Side-chain requirements of a minibinder against an OmpR/PhoB-type domain

A protein surface that mixes charged and nonpolar groups poses a double problem: a binder must cover the nonpolar parts while compensating the charges for any water it displaces. The site considered here, on an OmpR/PhoB-type domain-containing protein, is of this kind, with arginine and lysine interspersed among aliphatic, aromatic and small polar residues on a largely helical face. Variants of an 87-residue minibinder are compared at this site, each against the best design so far. All structures, and all gains, losses and neutral effects, are computational estimates rather than measurements.

Target sequence: MLSNFPFVSGANVTVYPESHELLIAGKSVHCTPALFRLLTVLLKNYCATVSYNSLLDVGDRPLLAREQNLLKVQISYLRRLLKNSRAQLEIKNVYDTGYQARPRR

Starting binder sequence: MSLRERAYEAIKDISENLKEDEPDMPSQFIYDAIVAFIKEHRVGEEDAEEVFDAIYEGLKDNGLLSLIAELGIKSKEELDAAFAKVL

Folding the sequences together gives this model.
Amino acid sequence: MLSNFPFVSGANVTVYPESHELLIAGKSVHCTPALFRLLTVLLKNYCATVSYNSLLDVGDRPLLAREQNLLKVQISYLRRLLKNSRAQLEIKNVYDTGYQARPRR
Amino acid sequence: MSLRERAYEAIKDISENLKEDEPDMPSQFIYDAIVAFIKEHRVGEEDAEEVFDAIYEGLKDNGLLSLIAELGIKSKEELDAAFAKVL
Repeated sequence: MLSNFPFVSGANVTVYPESHELLIAGKSVHCTPALFRLLTVLLKNYCATVSYNSLLDVGDRPLLAREQNLLKVQISYLRRLLKNSRAQLEIKNVYDTGYQARPRR
Repeated sequence: MSLRERAYEAIKDISENLKEDEPDMPSQFIYDAIVAFIKEHRVGEEDAEEVFDAIYEGLKDNGLLSLIAELGIKSKEELDAAFAKVL
């Protein structure tokens, strides 16, 4: 059995899923439950694409326009949180596929 | 940064996200992202005039006013009134 670490990290961003703590550049950062969940999924798949369906936690089906819009608003908000906290992480849209967390240049 | 400067920069960020993410409902995306900003920074009545002015100038400077007009909002006064309901 592979051990589960109590945290998931990418760049200078670390999440602790059990305590719902978010650290960026070593400092605690406030994060809503919705954004925390998105960031956790992206970091668990660091440098790999997570489908839009997986990020919304819905089944494998065509997404409604409203669902896609909701996700994109949430990603916009997440990008601002990361920028304001000096994260060295970026969230990239992989066209018609999903989002990926990867190192910011 | 002042709240005015943060509001202006948020619109620039929204404009960049619009280009990268190409949402199916771009006018609604912009509006919803602005509402999220207002709630995140807990904009109150004492800050409203300054913040709404910065939002308007940001929308103008990034060429987004036509997309806002597609929501049926025909003036700065109507836009400010819509945001005031969010406070």

In the starting model, the binder's first helix supplies the polar contacts. Its Asp13 pairs with target Lys83, its Asn17 hydrogen-bonds to target Ser76 and Arg79, and its Glu20 and Asp21 form salt bridges with that same arginine. Binder Met25, in a loop, and Phe29, Phe37 and Glu40, in the second helix, rest against the target between Asn69 and Arg80. All substitutions are in the binder.

Following p.Ala36Met, the complex with the target is predicted to be far more stable. Ala36, in the binder's second helix, has no consistent partner, whereas methionine reaches target Leu35, Val73 and Tyr77. The long, flexible side chain probably buries a hydrophobic patch that a methyl group leaves uncovered. This substitution is carried forward.

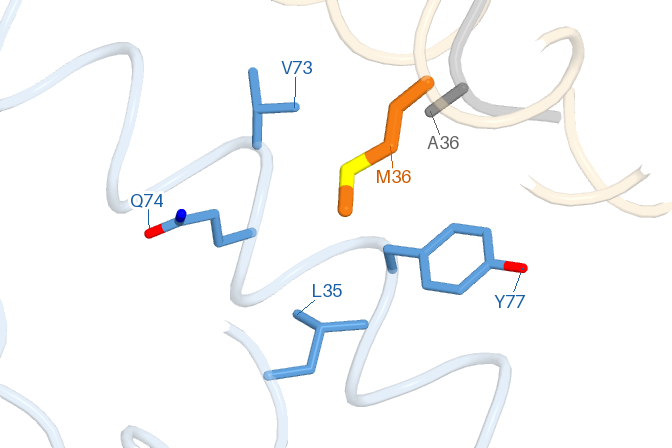
The p.Ala36Met substitution beside target Leu35, Val73, Gln74 and Tyr77, with the old side chain in gray, the new one in orange and target residues in blue. Throughout, dashed lines are the polar contacts of just the one model drawn; the discussion ignores those that don't recur across predictions.

Relative to the best design so far, p.Glu20Trp + p.Met25Ile seems to disfavor complex formation strongly in the model. Binder Glu20 normally pairs with target Arg79 and Lys92, and binder Met25 lies against target Ala65 and Asn69, but the variant cannot be placed reliably. Tryptophan removes a complementary charge and isoleucine shortens the loop's reach, so either could be responsible.

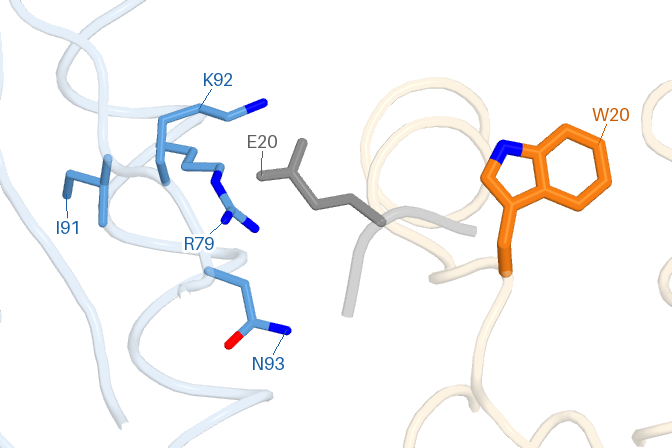
The p.Glu20Trp substitution, overlaid on the earlier pose, with target Arg79, Ile91, Lys92 and Asn93.

The p.Asn17Leu variant is predicted to bind much less tightly than the best design so far. The amide of binder Asn17 hydrogen-bonds to target Ser76 and Arg79, and with leucine no dependable arrangement emerges. Because leucine is similar in size, the likely cause is the loss of polar groups at a spot where the target offers them partners.

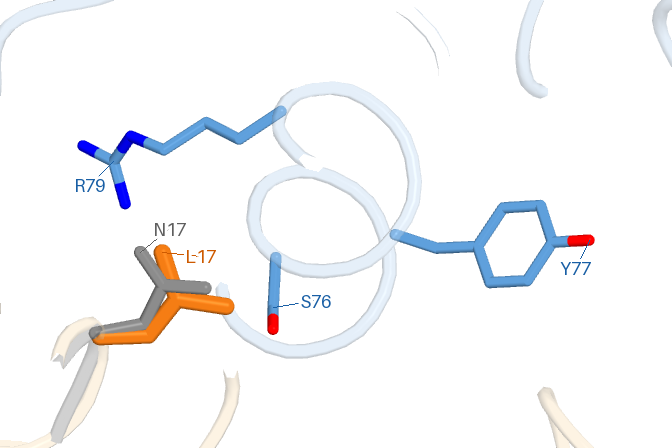
The p.Asn17Leu substitution, superimposed on the earlier pose, with target Ser76, Tyr77 and Arg79.

Predicted affinity for the p.Met36Asp + p.Arg42Lys variant goes down sharply. Binder Arg42 is a loop residue without a lasting target contact, while Met36 covers target Leu35, Val73 and Tyr77. The new geometry is uncertain and the substitutions are not separated, but the cost of desolvating a carboxylate against that hydrophobic patch is the more plausible explanation.

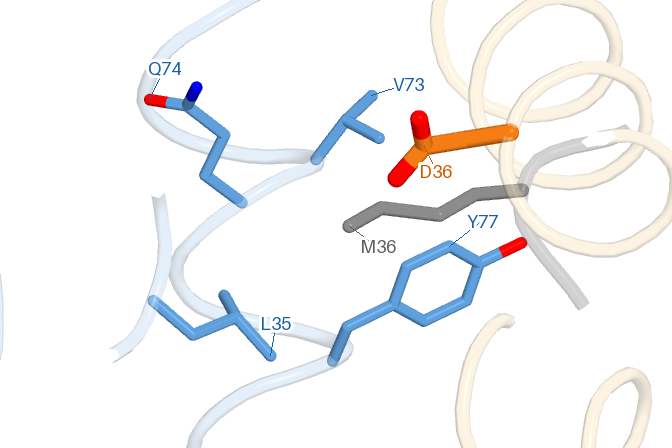
The p.Met36Asp substitution with target Leu35, Val73, Gln74 and Tyr77.

Following p.Ala10Asp + p.Glu20Lys, the modelled complex is far less stable. In the parent, binder Ala10 sits against target Arg80, and binder Glu20 bridges target Arg79 and Lys92. The variant has no well-defined placement. Lysine probably repels the basic residues that glutamate attracts, although aspartate may also fit poorly where alanine lies close to the target.

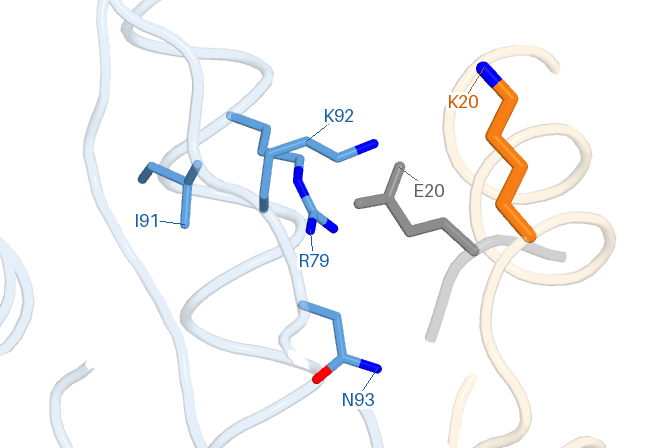
The p.Glu20Lys substitution, laid onto the earlier pose, with target Arg79, Ile91, Lys92 and Asn93.

Relative to the best design so far, p.Met25Gln is predicted to disfavor complex formation. Methionine in the binder's loop leans on target Ala65 and Asn69, whereas glutamine only grazes these residues and Arg66. Further away, target Tyr77 gains a hydrogen bond from the backbone of binder Phe37 and loses contact with binder His41. As glutamine has a similar length, the result suggests that methionine's nonpolar character matters here.

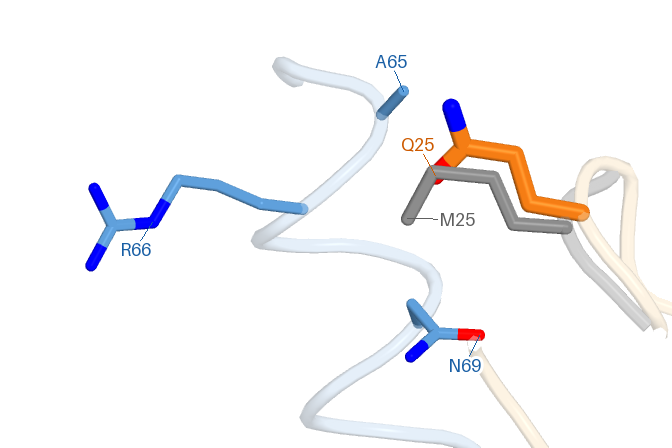
The p.Met25Gln substitution with target Ala65, Arg66 and Asn69.

The p.Phe29Asp + p.Glu40Asp variant is expected to bind far less tightly than the best design so far. Binder Phe29 spreads its ring over target Lys72, Val73 and Ser76 while its backbone hydrogen-bonds to target Asn69, and binder Glu40 lies along target Tyr77. No trustworthy structure is obtained for the variant. Exchanging the ring for a small charged group probably costs nonpolar burial, and shortening Glu40 may add to the loss.

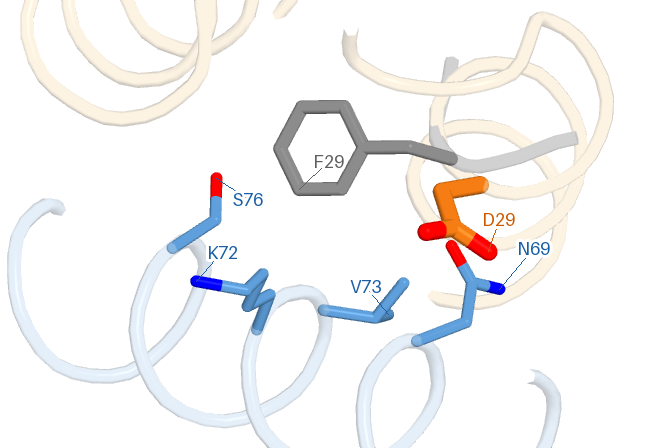
The p.Phe29Asp substitution, overlaid on the earlier pose, with target Asn69, Lys72, Val73 and Ser76.

Predicted affinity for the p.Gln28Asp + p.Glu40Tyr variant stays about the same. Binder position 28, in the second helix, only brushes target Asn69 with either side chain. Tyrosine at position 40 keeps the contact with target Tyr77 and extends to target Thr32. Meanwhile, binder His41 exchanges its packing against Tyr77 for a hydrogen bond, and binder Met25 parts from target Asn69. These changes may offset one another, and the pair is not retained.

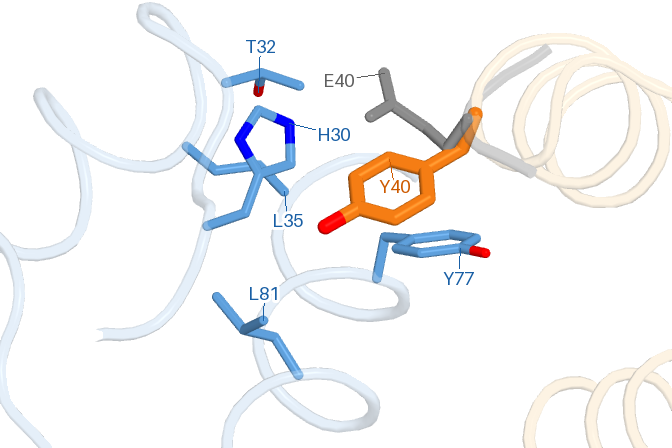
The p.Glu40Tyr substitution with target His30, Thr32, Leu35, Tyr77 and Leu81.

Following p.Asn17Ala + p.Phe37Asn, the computed complex is much less stable. Alanine cannot reproduce the hydrogen bonds from binder Asn17 to target Ser76 and Arg79, and asparagine lacks the aromatic face that binder Phe37 presents to target Arg80. The variant's position is unresolved, but both helices plausibly lose support at once.

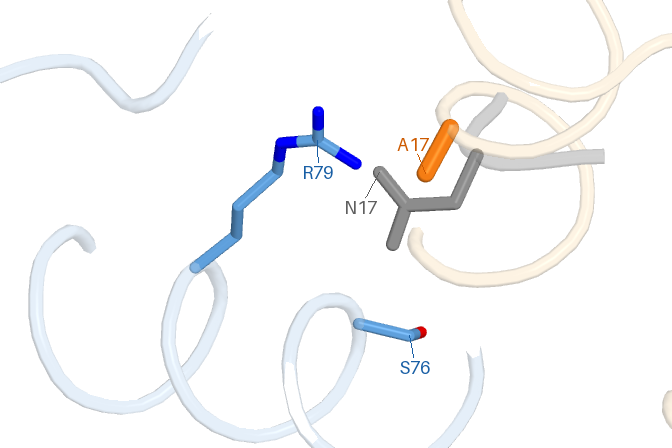
The p.Asn17Ala substitution, superimposed on the earlier pose, with target Ser76 and Arg79.

Relative to the best design so far, p.Ile14Leu + p.Glu40Met appears in the calculations to disfavor complex formation greatly. Locally little changes: binder residue 14, in the first helix, still skims target Ser76, and residue 40 still rests on target Tyr77. Elsewhere, Ser76 loses its hydrogen bond with binder Asn17 and its contact with binder Phe29, binder Met25 leaves target Asn69, and the backbone of binder Ala33 gains a hydrogen bond to Tyr77. The binder may shift slightly, but the contacts do not readily explain so large a decline.

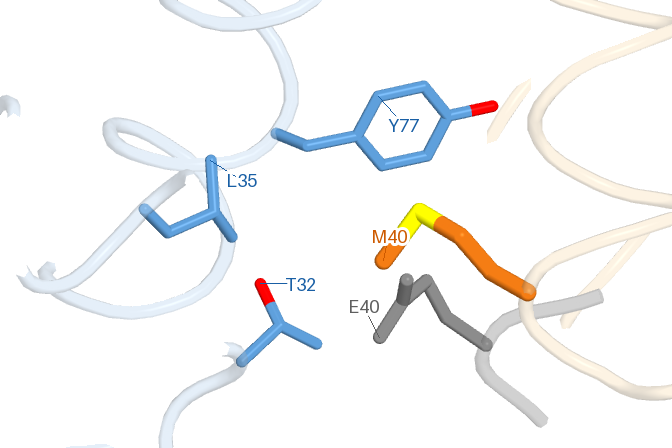
The p.Glu40Met substitution with target Thr32, Leu35 and Tyr77.

The p.Ala10Gly + p.Glu20Tyr variant is predicted to bind far less tightly than the best design so far. Glycine removes the methyl group that binder Ala10 sets against target Arg80 and may loosen the first helix. Tyrosine cannot replace the salt bridges from binder Glu20 to target Arg79 and Lys92. No reliable complex is available for inspection, though the outcome again fits a need for negative charge at position 20.

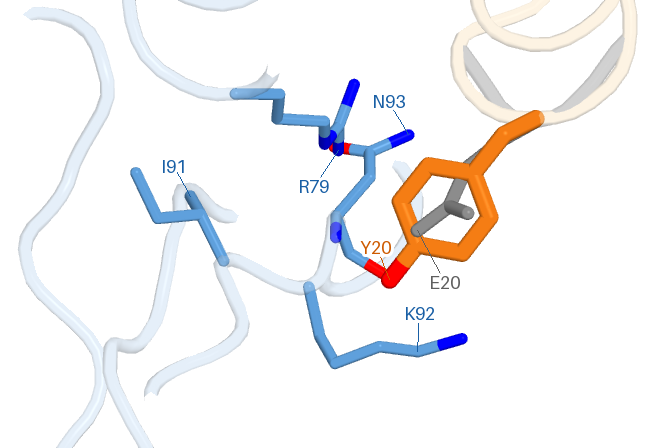
The p.Glu20Tyr substitution, laid onto the earlier pose, with target Arg79, Ile91, Lys92 and Asn93.

Predicted affinity for the p.Glu20Arg + p.Met36Gln variant falls steeply. Its binding geometry is uncertain, but in the parent arrangement arginine would face target Arg79 and Lys92 with a like charge. Glutamine would bring a polar amide to target Leu35, Val73 and Tyr77 in place of methionine. Either mismatch could suffice, and p.Ala36Met alone remains the best design so far.

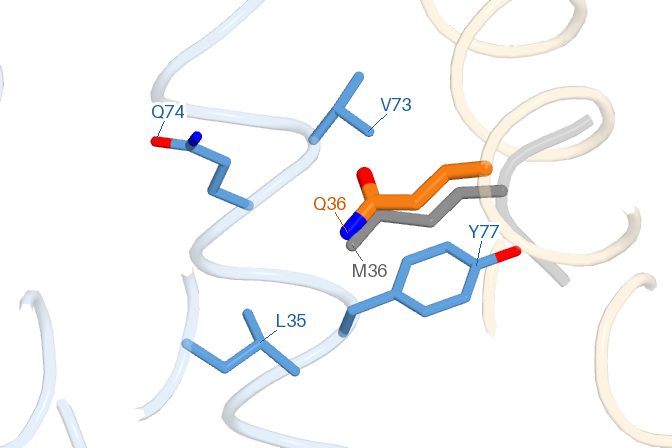
The p.Met36Gln substitution with target Leu35, Val73, Gln74 and Tyr77.

Following p.Arg6Glu + p.Ile14Leu, the complex is predicted to be more stable. Arg6, in the binder's first helix, scarcely reaches target Asn84, whereas glutamate forms a salt bridge with target Arg80. Binder residue 14 remains in marginal contact with target Ser76, and binder Asn17 loses its hydrogen bond to that serine. Charge reversal beside a basic surface is the likelier source of the gain, although no design isolates it. Both substitutions are carried forward.

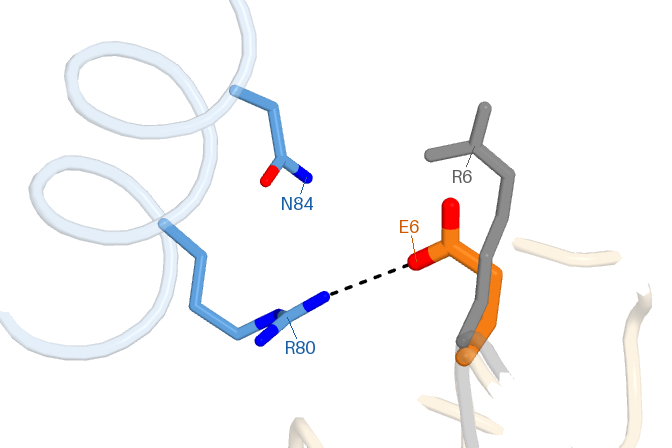
The p.Arg6Glu substitution with target Arg80 and Asn84.

Relative to this new best design so far, p.Asp13Tyr is computed to disfavor complex formation strongly. Binder Asp13 lies against target Arg80 and forms salt bridges with both it and Lys83, while the tyrosine variant finds no convincing placement. Loss of the charge is a probable cause, perhaps compounded by the bulk of the ring.

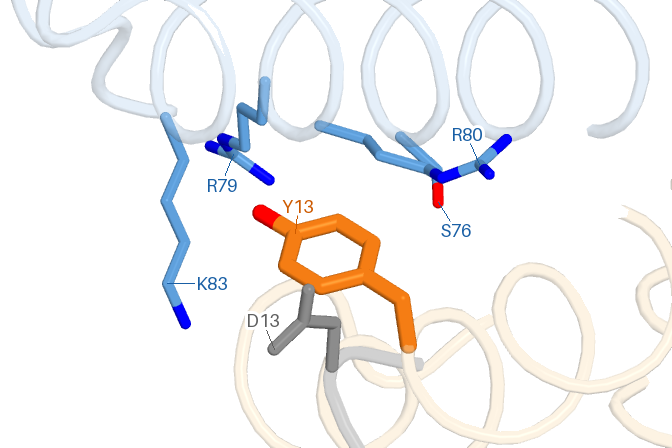
The p.Asp13Tyr substitution with target Ser76, Arg79, Arg80 and Lys83.

The p.Asp13Glu + p.Phe29Gly variant is expected to bind much less tightly than the best design so far. Glutamate preserves the charge facing target Arg80 and Lys83, albeit on a longer arm. Glycine deletes the ring covering target Lys72, Val73 and Ser76 and may weaken the binder's second helix. The latter change looks more damaging, but without a dependable structure or separate variants this remains an inference.

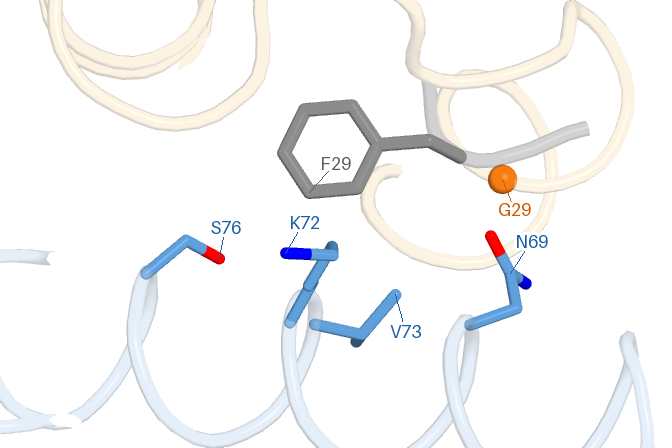
The p.Phe29Gly substitution, overlaid on the earlier pose, with target Asn69, Lys72, Val73 and Ser76.

Predicted affinity for the p.Glu20Pro + p.Asp21Leu variant drops greatly. In the parent, binder Glu20 pairs with target Lys92 and hydrogen-bonds with target Asn93, while binder Asp21 pairs with target Arg79 and hydrogen-bonds to target Tyr99 and, through its backbone, Lys72. The variant cannot be positioned with confidence. Removing both carboxylates probably dismantles this network, and proline, which lacks a backbone amide hydrogen, may also distort the helix.

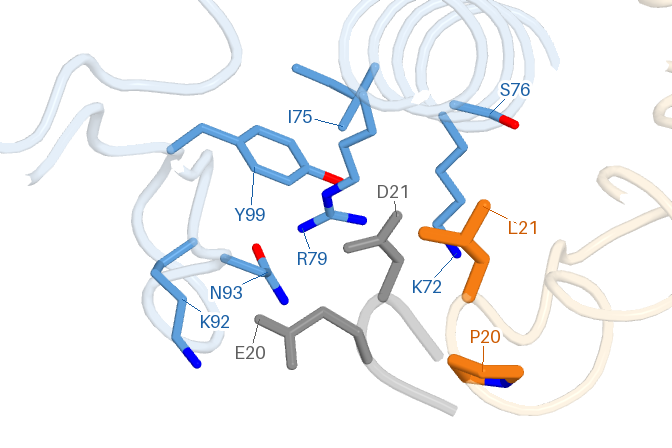
The p.Glu20Pro + p.Asp21Leu substitutions with target Lys72, Arg79, Lys92, Asn93 and Tyr99.

Following p.Leu14Asn + p.Glu40Phe, the modelled complex is less stable. Asparagine turns a glancing contact with target Ser76 into a hydrogen bond, and binder Asn17 regains its own bond to that residue. Phenylalanine keeps the contact with target Tyr77 and adds target Thr32. These additions do not explain the decline. One possibility is that asparagine supports the binder's helix or core less well than leucine.

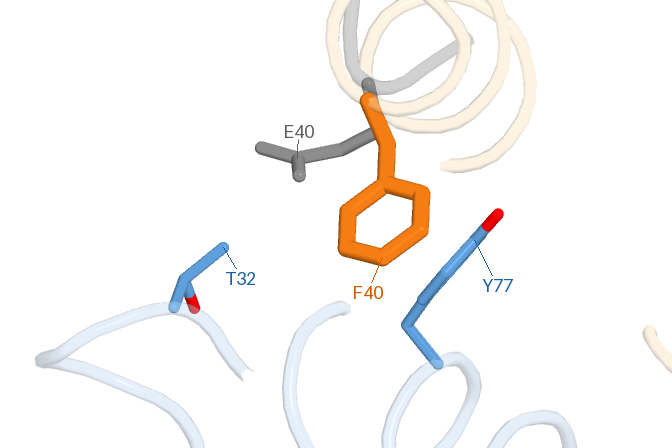
The p.Glu40Phe substitution with target Thr32 and Tyr77.

Relative to the best design so far, p.Ala10Val + p.Ala33Gly is predicted to favor complex formation. Valine retains alanine's contact with target Arg80 and also reaches target Tyr77. In the binder's second helix, Ala33 touches target Val73, whereas Gly33 makes a backbone hydrogen bond to Tyr77. Enlarging one side chain while trimming the other may seat the helices better around this tyrosine, though their contributions cannot be separated. Binder Asn17 also recovers its bond to target Ser76, and binder Asp21 meets target Asn93. In exchange, the binder loses the Glu6 salt bridge to target Arg80, the Glu20 bond to the backbone of target Asn93 and the Phe29 backbone bond to target Asn69. Both substitutions are kept.

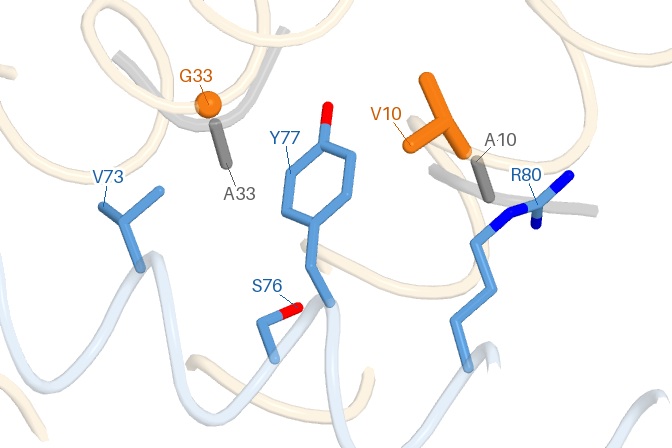
The p.Ala10Val + p.Ala33Gly substitutions with target Val73, Ser76, Tyr77 and Arg80.

The p.Asp13Phe variant is predicted to bind less tightly than the best design so far. The ring lies across target Ser76, Arg79 and Arg80, but aspartate's salt bridges to target Arg80 and Lys83 disappear, as does the bond from binder Asn17 to Ser76. Together with the tyrosine result, this suggests that aromatic contact does not repay the lost charge. Aspartate is retained.

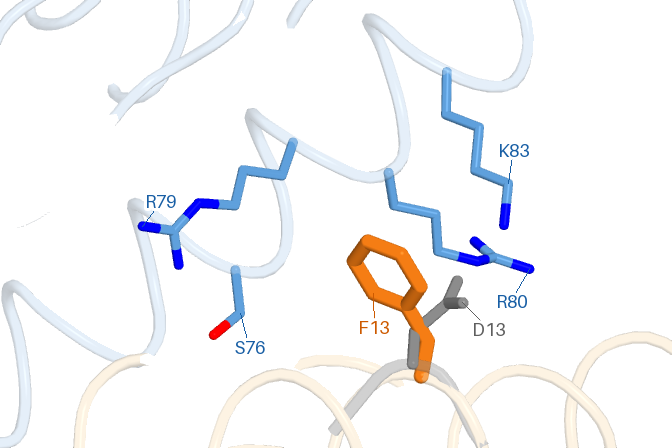
The p.Asp13Phe substitution with target Ser76, Arg79, Arg80 and Lys83.

The best design overall is p.Arg6Glu + p.Ala10Val + p.Ile14Leu + p.Ala33Gly + p.Ala36Met, which ranks far above the starting design in the predictions and has a confidently modelled interface.

Final binder sequence: MSLREEAYEVIKDLSENLKEDEPDMPSQFIYDGIVMFIKEHRVGEEDAEEVFDAIYEGLKDNGLLSLIAELGIKSKEELDAAFAKVL

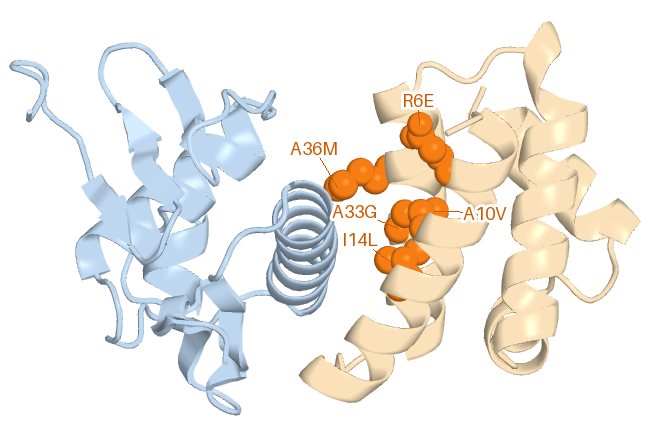
The whole final complex, with the target in pale blue, the binder in pale orange and the side chains that differ from the start as orange spheres.

The predictions favor a binder whose first helix answers the target's basic residues with acidic and polar side chains. Binder Asp13 pairs with target Arg80 and Lys83, Glu20 with target Arg79 and Lys92, and Asp21 with target Arg79, while binder Asn17 hydrogen-bonds to target Ser76 and Arg79. Single substitutions support the roles of positions 13 and 17, whereas the evidence for positions 20 and 21 comes from paired changes. Binder Glu6 with Leu14 is also favored, although the Glu6 salt bridge does not persist in the final model.

Alongside this polar strip, the predictions favor nonpolar cover: binder Met36 over target Val73 and Tyr77, binder Phe29 over target Lys72 and Val73, and binder Met25 against target Ala65, Arg66 and Asn69, with the binder's Val10 and Gly33 together accommodating target Tyr77. They disfavor designs that remove or reverse the interfacial negative charges of the first helix, replace the amide at position 17 with a hydrocarbon, or put polar side chains at positions 25, 29, 36 or 37. Larger nonpolar or aromatic residues at position 40 bring no predicted gain in the combinations examined, even when they touch more of the target.